# Swaps in a nanobody against a DUF7668 domain-containing protein

The target was a DUF7668 domain-containing protein from the unclassified Microgenomates group.

Target sequence: MLIALDQTVAEKIESAIRSIENELVNENYEKVVALTKDSRLTAKDVETALKNYSGKVTVAPGRVFDILEAIEISNFNPKAWAIDYDLWIDGKRSDLTLSLTVSFVGDETISSINNLHIL

Starting nanobody, numbered sequentially along the chain: QVQLVESGGGSAQPGGSLRLSCAVSGSIFGIYSAGWFRQAPGKQRELVARIYSRGGRTNYADSVKGRFTISRDNGWNTVYLQSNSLKPEDSAVYYCNVEALISPGTLADDYWGQGTQVTVSS

Predicted starting complex, target first:
Amino acid sequence: MLIALDQTVAEKIESAIRSIENELVNENYEKVVALTKDSRLTAKDVETALKNYSGKVTVAPGRVFDILEAIEISNFNPKAWAIDYDLWIDGKRSDLTLSLTVSFVGDETISSINNLHIL
Amino acid sequence: QVQLVESGGGSAQPGGSLRLSCAVSGSIFGIYSAGWFRQAPGKQRELVARIYSRGGRTNYADSVKGRFTISRDNGWNTVYLQSNSLKPEDSAVYYCNVEALISPGTLADDYWGQGTQVTVSS
């Protein structure tokens, strides 16, 4: 869980997720991918996943981060965490899940999109 | 089709205890969370306690921490609120809530019970 991590690491993960989420809210799919490195999805893949799911992405309430799990990936250098983040659509939680890998290089937070799918 | 039915309300003396139960029925694909809310006359409905399906994490209003415990059975058929060390300020109608998904590929929604009155003597 994010709460089990060092507070600075947890805040950086939350910030990275919020940056991606905000661009999804604004339907800026090229910027979504641009915020990431080595993502497995193109901007078109992201757009297609969202278009296939009725409604519009909205900002999730802050309490979702109180229970969000970040799973450390074994033998990964630099250290990285796998995260499944449920998108909120029309003000409600969805089963459309953004699967991310987040890592740190120095002070830089690196995010990669692994998938966007119904989980 | 989802129905929530509260029970276990009633009158208590200060320092007493009540155990509230919420029976959850209907066609549900999955539950994300269950909670207890309360509303006193002239006040807004407030969260009392919430329990999440992932990780079993709980959250409590500051006013009830250490006194109230939310729990549920393994199948989420019943959600409980063990309410100890009751105070007159705890007097309210208590509502059960679940955030649940009815079918895959749809949005979760909030489902509410009809409420049960808790009255703590002043």
């Amino acid at each position: 869980m994010l709460i089990a991590l060092d507070q600075t690491v947890a805040e950086k993960i939350e910030s990275a997720i919020r940056s991606i989420e905000n661009e999804l809210v604004n339907e800026n799919y090229e910027k979504v991918v641009a915020l990431t490195k080595d993502s497995r999805l193109t901007a078109k893949d992201v757009e297609t996943a969202l278009k296939n799911y009725s409604g519009k992405v909205t900002v999730a309430p802050g309490r979702v981060f109180d229970i969000l799990e970040a799973i450390e990936i074994s033998n990964f250098n630099p250290k990285a965490w796998a995260i499944d983040y449920d998108l909120w659509i029309d003000g409600k939680r969805s089963d459309l899940t953004l699967s991310l890998t987040v890592s740190f290089v120095g002070d830089e937070t690196i995010s990669s999109i692994n998938n966007l799918h119904i989980l | 089709q989802v129905q929530l039915v509260e029970s276990g309300g009633g009158s208590a003396q200060p320092g007493g205890s009540l155990r509230l139960s919420c029976a959850v029925s209907g066609s549900i694909f999955g539950i994300y969370s269950a909670g207890w809310f309360r509303q006193a006359p002239g006040k807004q409905r407030e969260l009392v306690a919430r329990i999440y399906s992932r990780g079993g994490r709980t959250n409590y209003a500051d006013s009830v921490k250490g006194r109230f415990t939310i729990s549920r059975d393994n199948g989420w058929n019943t959600v409980y609120l063990q309410s100890n060390s009751l105070k007159p300020e705890d007097s309210a109608v208590y509502y059960c809530n679940v955030e649940a998904l009815i079918s895959p590929g749809t949005l979760a929604d909030d489902y509410w019970g009809q409420g049960t009155q808790v009255t703590v003597s002043s």

Every structure described here, and every gain, loss or lack of change in binding, was computed rather than measured.

## T106L

The first swap replaced T106, in the binder's CDR3 loop, with leucine. The backbone of T106 had made a hydrogen bond to target Y53.

For the T106L variant, predicted binding deteriorated sharply, and the starting design remained the parent. No reliable bound arrangement emerged. Leucine has the same backbone groups, but threonine's small, β-branched side chain may have helped position them.

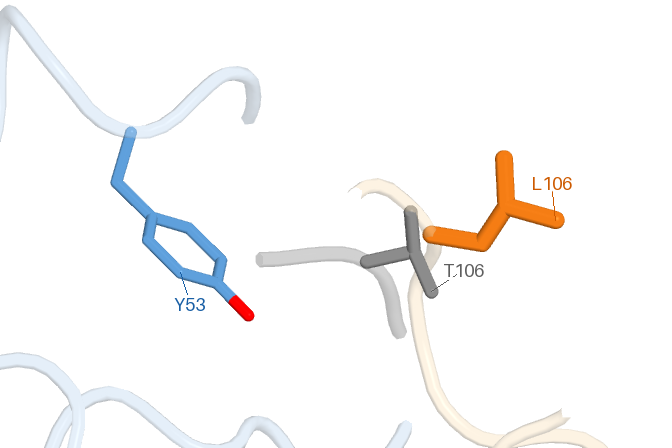
T106L laid onto the parent's pose beside target Y53, with the old side chain in gray, the new one in orange and target residues in blue. Each close-up shows one of several predicted models, with close polar atoms joined by dashes; only those that persist from model to model count as bonds in the text.

## E99D

Binder E99, in CDR3, formed a salt bridge with target R93. Aspartate kept the charge on a side chain one carbon shorter.

With this swap, the nanobody was predicted to bind much less strongly. Its placement on the target became uncertain. Salt bridges depend on distance as well as charge, so the shorter acid may have struggled to reach R93.

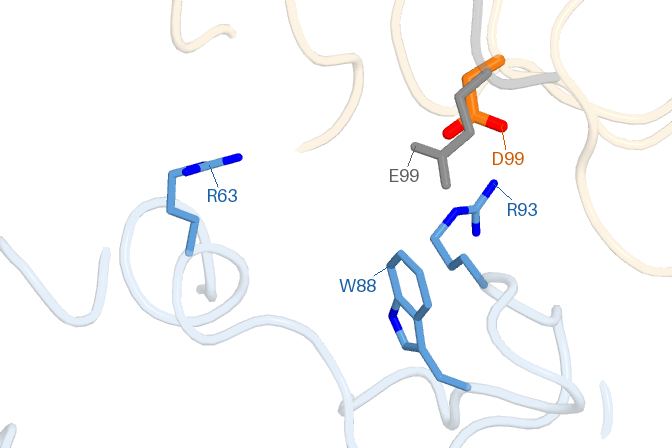
E99D with target R63, W88 and R93.

## L101V

Binder L101, in CDR3, rested against target D95 and was exchanged for the smaller valine.

Given L101V, the variant was expected to fall far short of the parent. The complex could not be modelled with confidence. Valine is also hydrophobic, but it branches closer to the backbone and perhaps could not fill the same space.

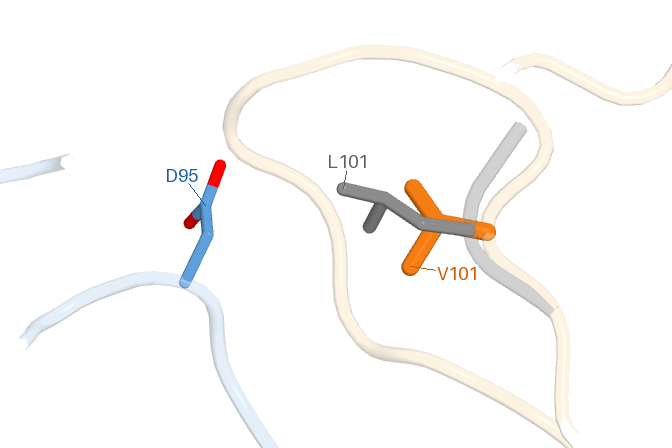
L101V beside target D95.

## L107W

Binder L107, in CDR3, nestled against target I89, K92 and S94. Tryptophan put a double ring in its place.

Predicted binding with L107W worsened greatly, and no dependable contacts could be read. Leucine plausibly fitted against I89 and the hydrocarbon stretch of K92 with little room to spare.

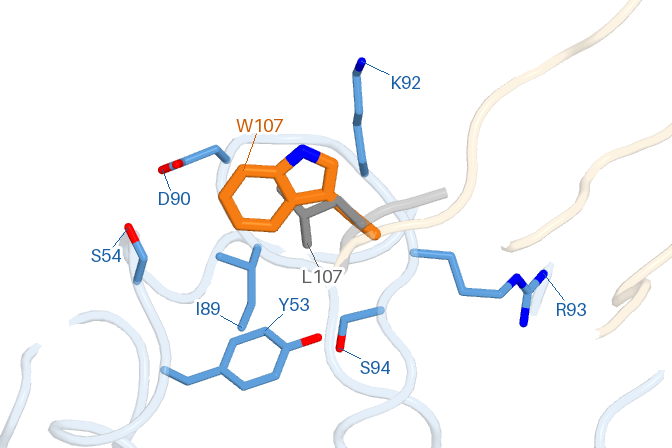
L107W among target residues including I89, K92 and S94.

## R50G and G105Q

This variant combined two swaps. Binder R50, in CDR2, lay near the similarly positive target R63, while binder G105, in CDR3, hydrogen-bonded through its backbone to target D95.

For the pair, computed binding deteriorated steeply. The nanobody had no well-defined position on the target. Any relief from charge repulsion was apparently outweighed, although the loss could not be assigned to either swap.

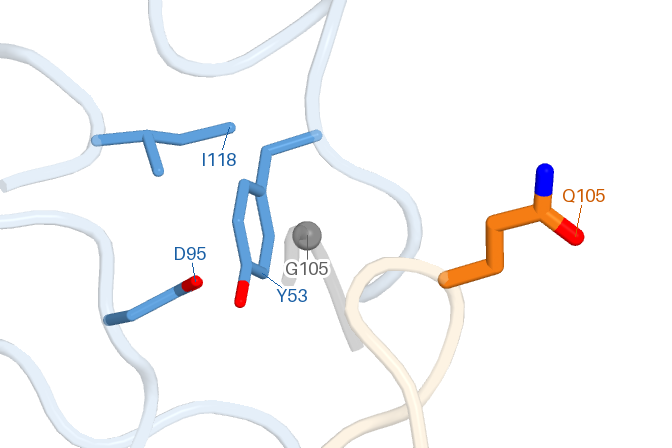
G105Q laid onto the parent's pose, with target Y53, D95 and I118.

## G30K and G55A

Two binder glycines received side chains. G30, in CDR1, had no consistent target contact, and G55, in CDR2, only grazed target E69.

Edited this way, the nanobody was predicted to bind more strongly, and it became the parent. K30 hydrogen-bonded to the backbone of target L119, while A55 just brushed target M1. Lysine's reach may have supplied an extra anchor, and alanine may have steadied CDR2, but this comparison did not separate their effects.

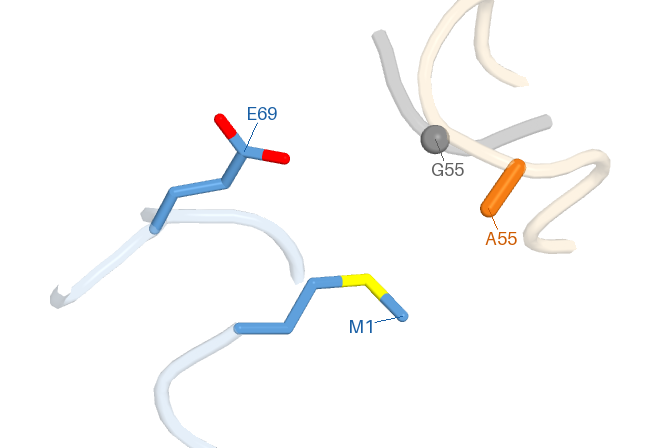
G55A with target M1 and E69.

## L107W alongside K30 and A55

Tryptophan was introduced at binder position 107 in the new parent, where leucine still contacted target I89, K92 and S94.

Given this swap, the variant was expected to trail the parent by a wide margin. Again, no credible complex formed in the model. The swaps in the other loops had evidently not helped CDR3 accommodate the ring.

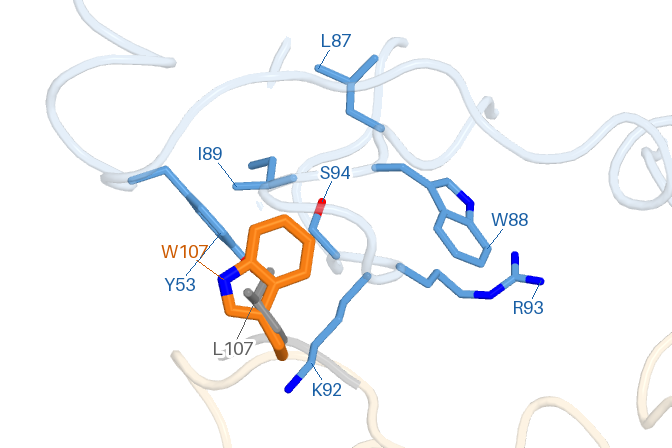
L107W laid onto the parent's pose, with target residues including Y53, I89, K92 and S94.

## L107Y

The same binder leucine, lying against target I89, K92 and S94, was changed to tyrosine, which has a single ring and a hydroxyl.

Modelled binding with L107Y worsened severely, leaving the bound geometry unresolved. Together with the tryptophan results, this suggested that the patch suited a compact aliphatic side chain better than a long, flat aromatic one.

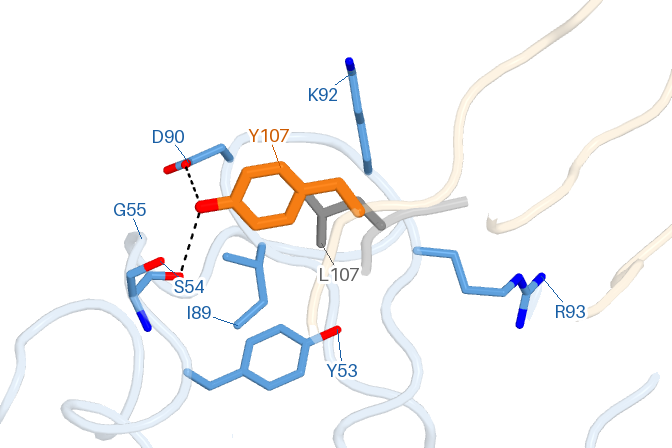
L107Y among target residues including Y53, I89, D90 and K92.

## Y52F

Binder Y52, in CDR2, leaned on target I67. Phenylalanine removed only its hydroxyl.

For the Y52F variant, predicted binding persisted essentially unchanged, and the parent was retained. F52 met I67 as tyrosine had, which implied that the ring made the contact and the hydroxyl added little.

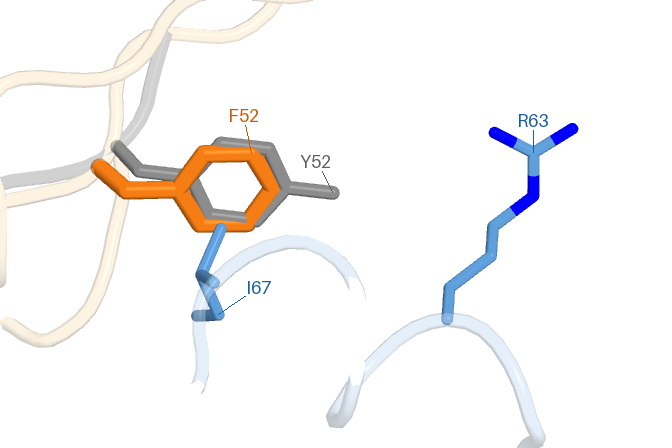
Y52F with target R63 and I67.

## G105D

Binder G105, whose backbone bonded to target D95, was replaced with aspartate.

With this swap, the nanobody was expected to bind far less strongly. It could not be placed reliably. Repulsion from D95 was one possible cause. Neutral glutamine had also fared badly here, albeit alongside R50G, so a need for glycine's small size or backbone freedom would fit both variants.

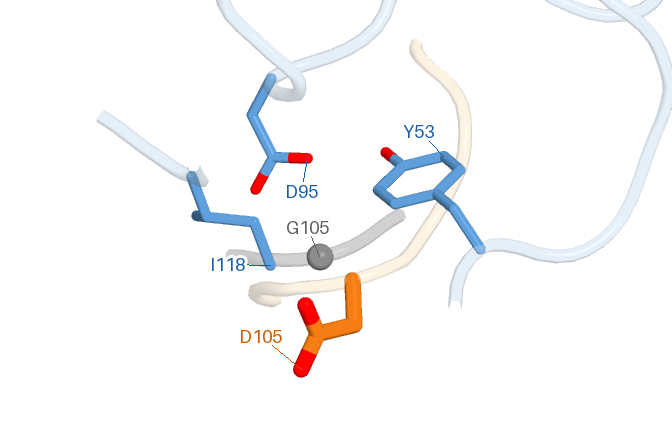
G105D with target Y53, D95 and I118.

## Y52R

The ring of binder Y52, which contacted target I67, was exchanged for a long, positively charged arginine.

Given Y52R, the variant was expected to surpass the parent, and the swap was carried forward. R52 lay against target I67 and E69 and formed salt bridges with E69 and D86, although it also approached the positive target R93. Elsewhere, binder Y32 gained contact with target D86, binder R50 met target I67, and binder R54 formed a salt bridge with target D84.

Arginine probably suited this site because its hydrocarbon stem preserved the packing while its tip paired with nearby acids.

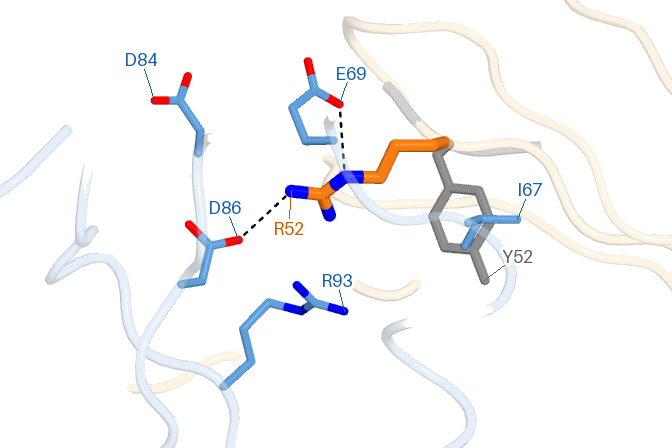
Y52R with the old binder laid onto the new pose, showing target I67, E69, D84, D86 and R93.

## Y32D and R54V

Binder Y32, in CDR1, sat against target D86 and R93. Binder R54, in CDR2, touched target E69 and formed salt bridges with E69 and D84. They became aspartate and valine, respectively.

Computed binding with both swaps worsened drastically, with no trustworthy structure to inspect. Valine cannot form salt bridges, and aspartate may have been repelled by D86. Either swap, or both, could have been responsible.

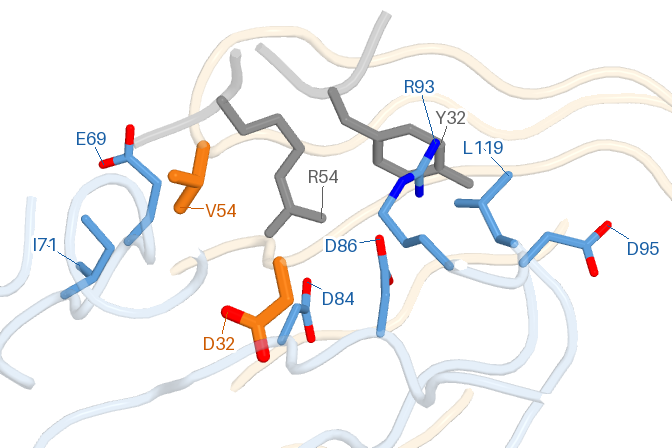
R54V and Y32D with target residues including E69, D84, D86 and R93.

## R57K

Binder R57, in CDR2, contacted target L5 and I67 and hydrogen-bonded to the backbone of target L68. Lysine offered the same charge with a smaller tip.

For the R57K variant, predicted binding improved, making it the parent. K57 kept the I67 contact and the L68 bond, left L5, and engaged target E69 through packing and a backbone hydrogen bond. The backbone of binder G56 also bonded to E69, while binder R52 lost its salt bridge to that residue. The slimmer lysine may have let the loop settle around E69.

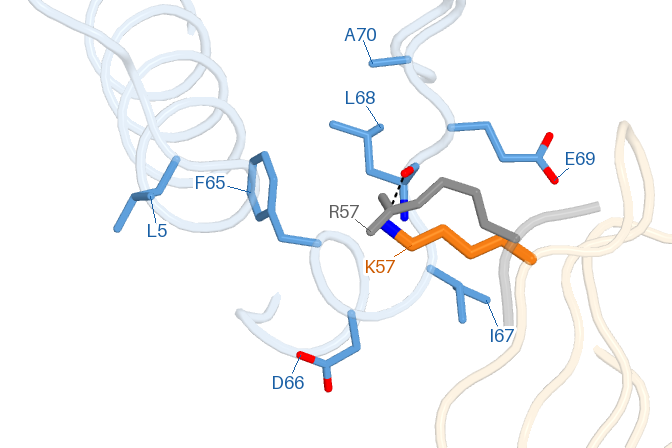
R57K with target residues including L5, I67, L68 and E69.

## A55G

This swap restored the original glycine at binder position 55. In the current parent, A55 rested on target E69 and bonded to it through the backbone.

Without that methyl group, the nanobody was predicted to bind much more weakly. G55 scarcely reached E69, and binder G56 lost its bond there. Binder R52 lost its salt bridge to target D86 and its proximity to target R93. Alanine therefore mattered in this parent, probably by holding CDR2 in a shape that supported several contacts.

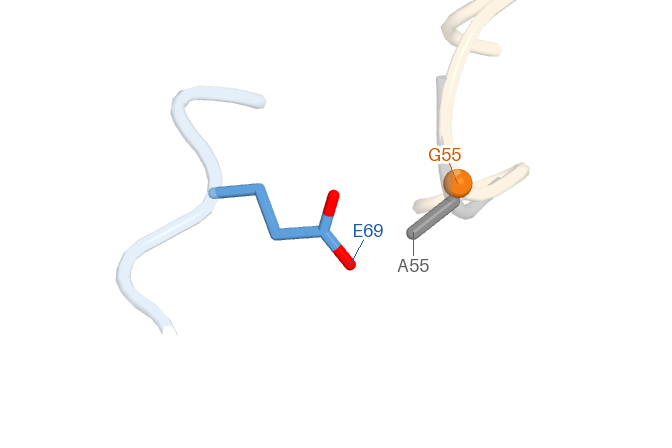
A55G beside target E69.

## R52Y and A108V

Binder R52, which touched target I67 and E69 and paired with target D86, reverted to tyrosine. Binder A108, in CDR3, became valine; it had lain against target R93, with a hydrogen bond joining their backbones.

Given both swaps, the variant was expected to fall far below the parent. Y52 contacted only I67, whereas V108 kept alanine's contacts. Binder K30 lost its bond to target L119, and binder R50 no longer met target I67 or lay near R63. These scattered changes did not reveal each swap's share.

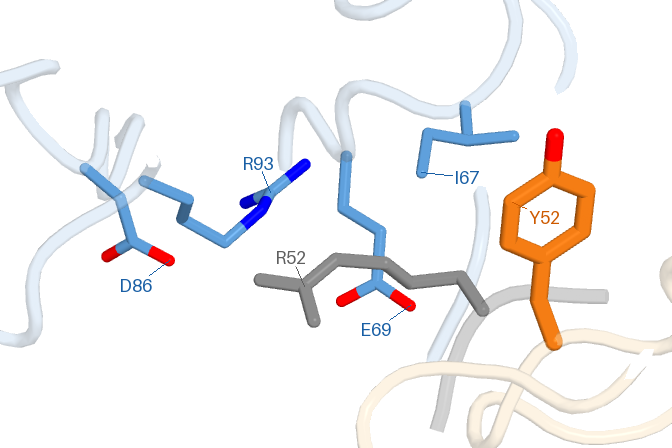
R52Y with target I67, E69, D86 and R93.

## A108V

Here valine replaced binder A108 alone, at its packing contact and backbone bond with target R93.

Predicted binding with A108V worsened greatly, and this time the binding mode was uncertain. Valine may have crowded R93 or strained the loop, but it had kept both interactions in the double swap, so the contacts did not explain the loss.

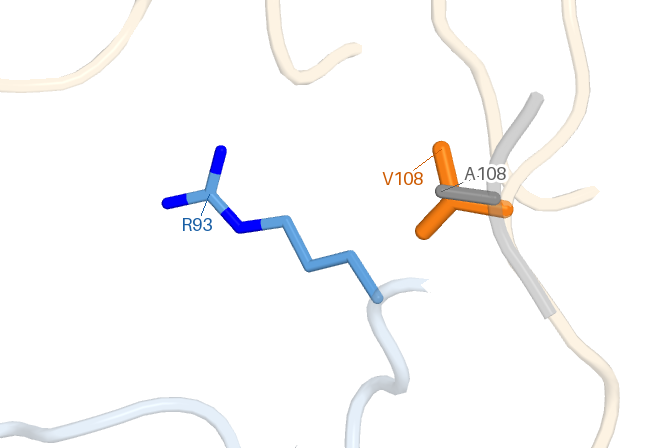
A108V beside target R93.

## R52Y

Tyrosine alone replaced binder R52, which lay against target I67 and E69 and formed a salt bridge with target D86.

For the R52Y variant, modelled binding deteriorated, and the parent stayed. Y52 touched only I67. Binder R50 lost its contact with I67, binder G56 lost its bond to E69, and binder K57 switched its hydrogen bond from the backbone of target L68 to that of D66. Arginine thus seemed both to supply a charge pair and to help position its neighbours.

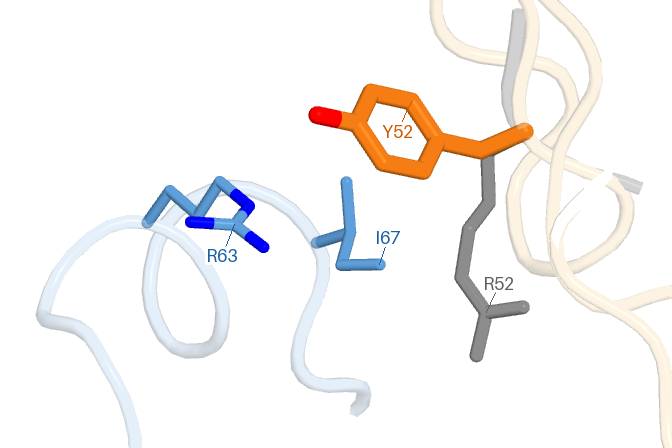
R52Y with the old binder laid onto the new pose, showing target R63 and I67.

## The resulting design

The best design carried G30K, Y52R, G55A and R57K. It was predicted to bind far better than the starting nanobody, with a confidently modelled interface.

Final sequence: QVQLVESGGGSAQPGGSLRLSCAVSGSIFKIYSAGWFRQAPGKQRELVARIRSRAGKTNYADSVKGRFTISRDNGWNTVYLQSNSLKPEDSAVYYCNVEALISPGTLADDYWGQGTQVTVSS

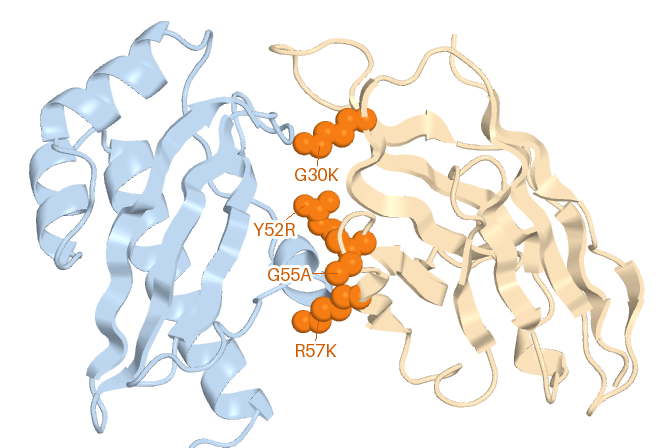
The whole final complex, with the target in pale blue, the binder in pale orange and side chains that differ from the start as orange spheres.

## What this target wants from a binder

The predictions favored keeping CDR3 as it began. Binder E99 and D109 supplied acids for target R93 and K92, respectively. Binder L101 covered target D95, and binder L107 fitted against target I89, K92 and S94. The small binder residues G105, T106 and A108 offered backbone hydrogen bonds to target D95, Y53 and R93. Shorter side chains at 99 or 101, aromatics at 107 and larger residues at 105, 106 or 108 were all strongly disfavored in the variants tried. D109 was never varied.

In CDR2, the predictions favored long, positive side chains facing the target's acids. Binder R52 paired with target D86 while covering I67, and binder R54 paired with target D84 and D86. Alanine at 55 and lysine at 57 accompanied a run of backbone bonds from binder residues 55 to 57 to target E69. Glycine at 55 and an aromatic ring at 52 were less favorable.

In CDR1, binder K30 reached the backbone of target L119, and binder Y32 lay against target D86 and R93. Neither position was varied alone, nor were binder R50 and R54, so their individual value remained uncertain. The predictions did argue against combining Y32D with R54V, or R50G with G105Q.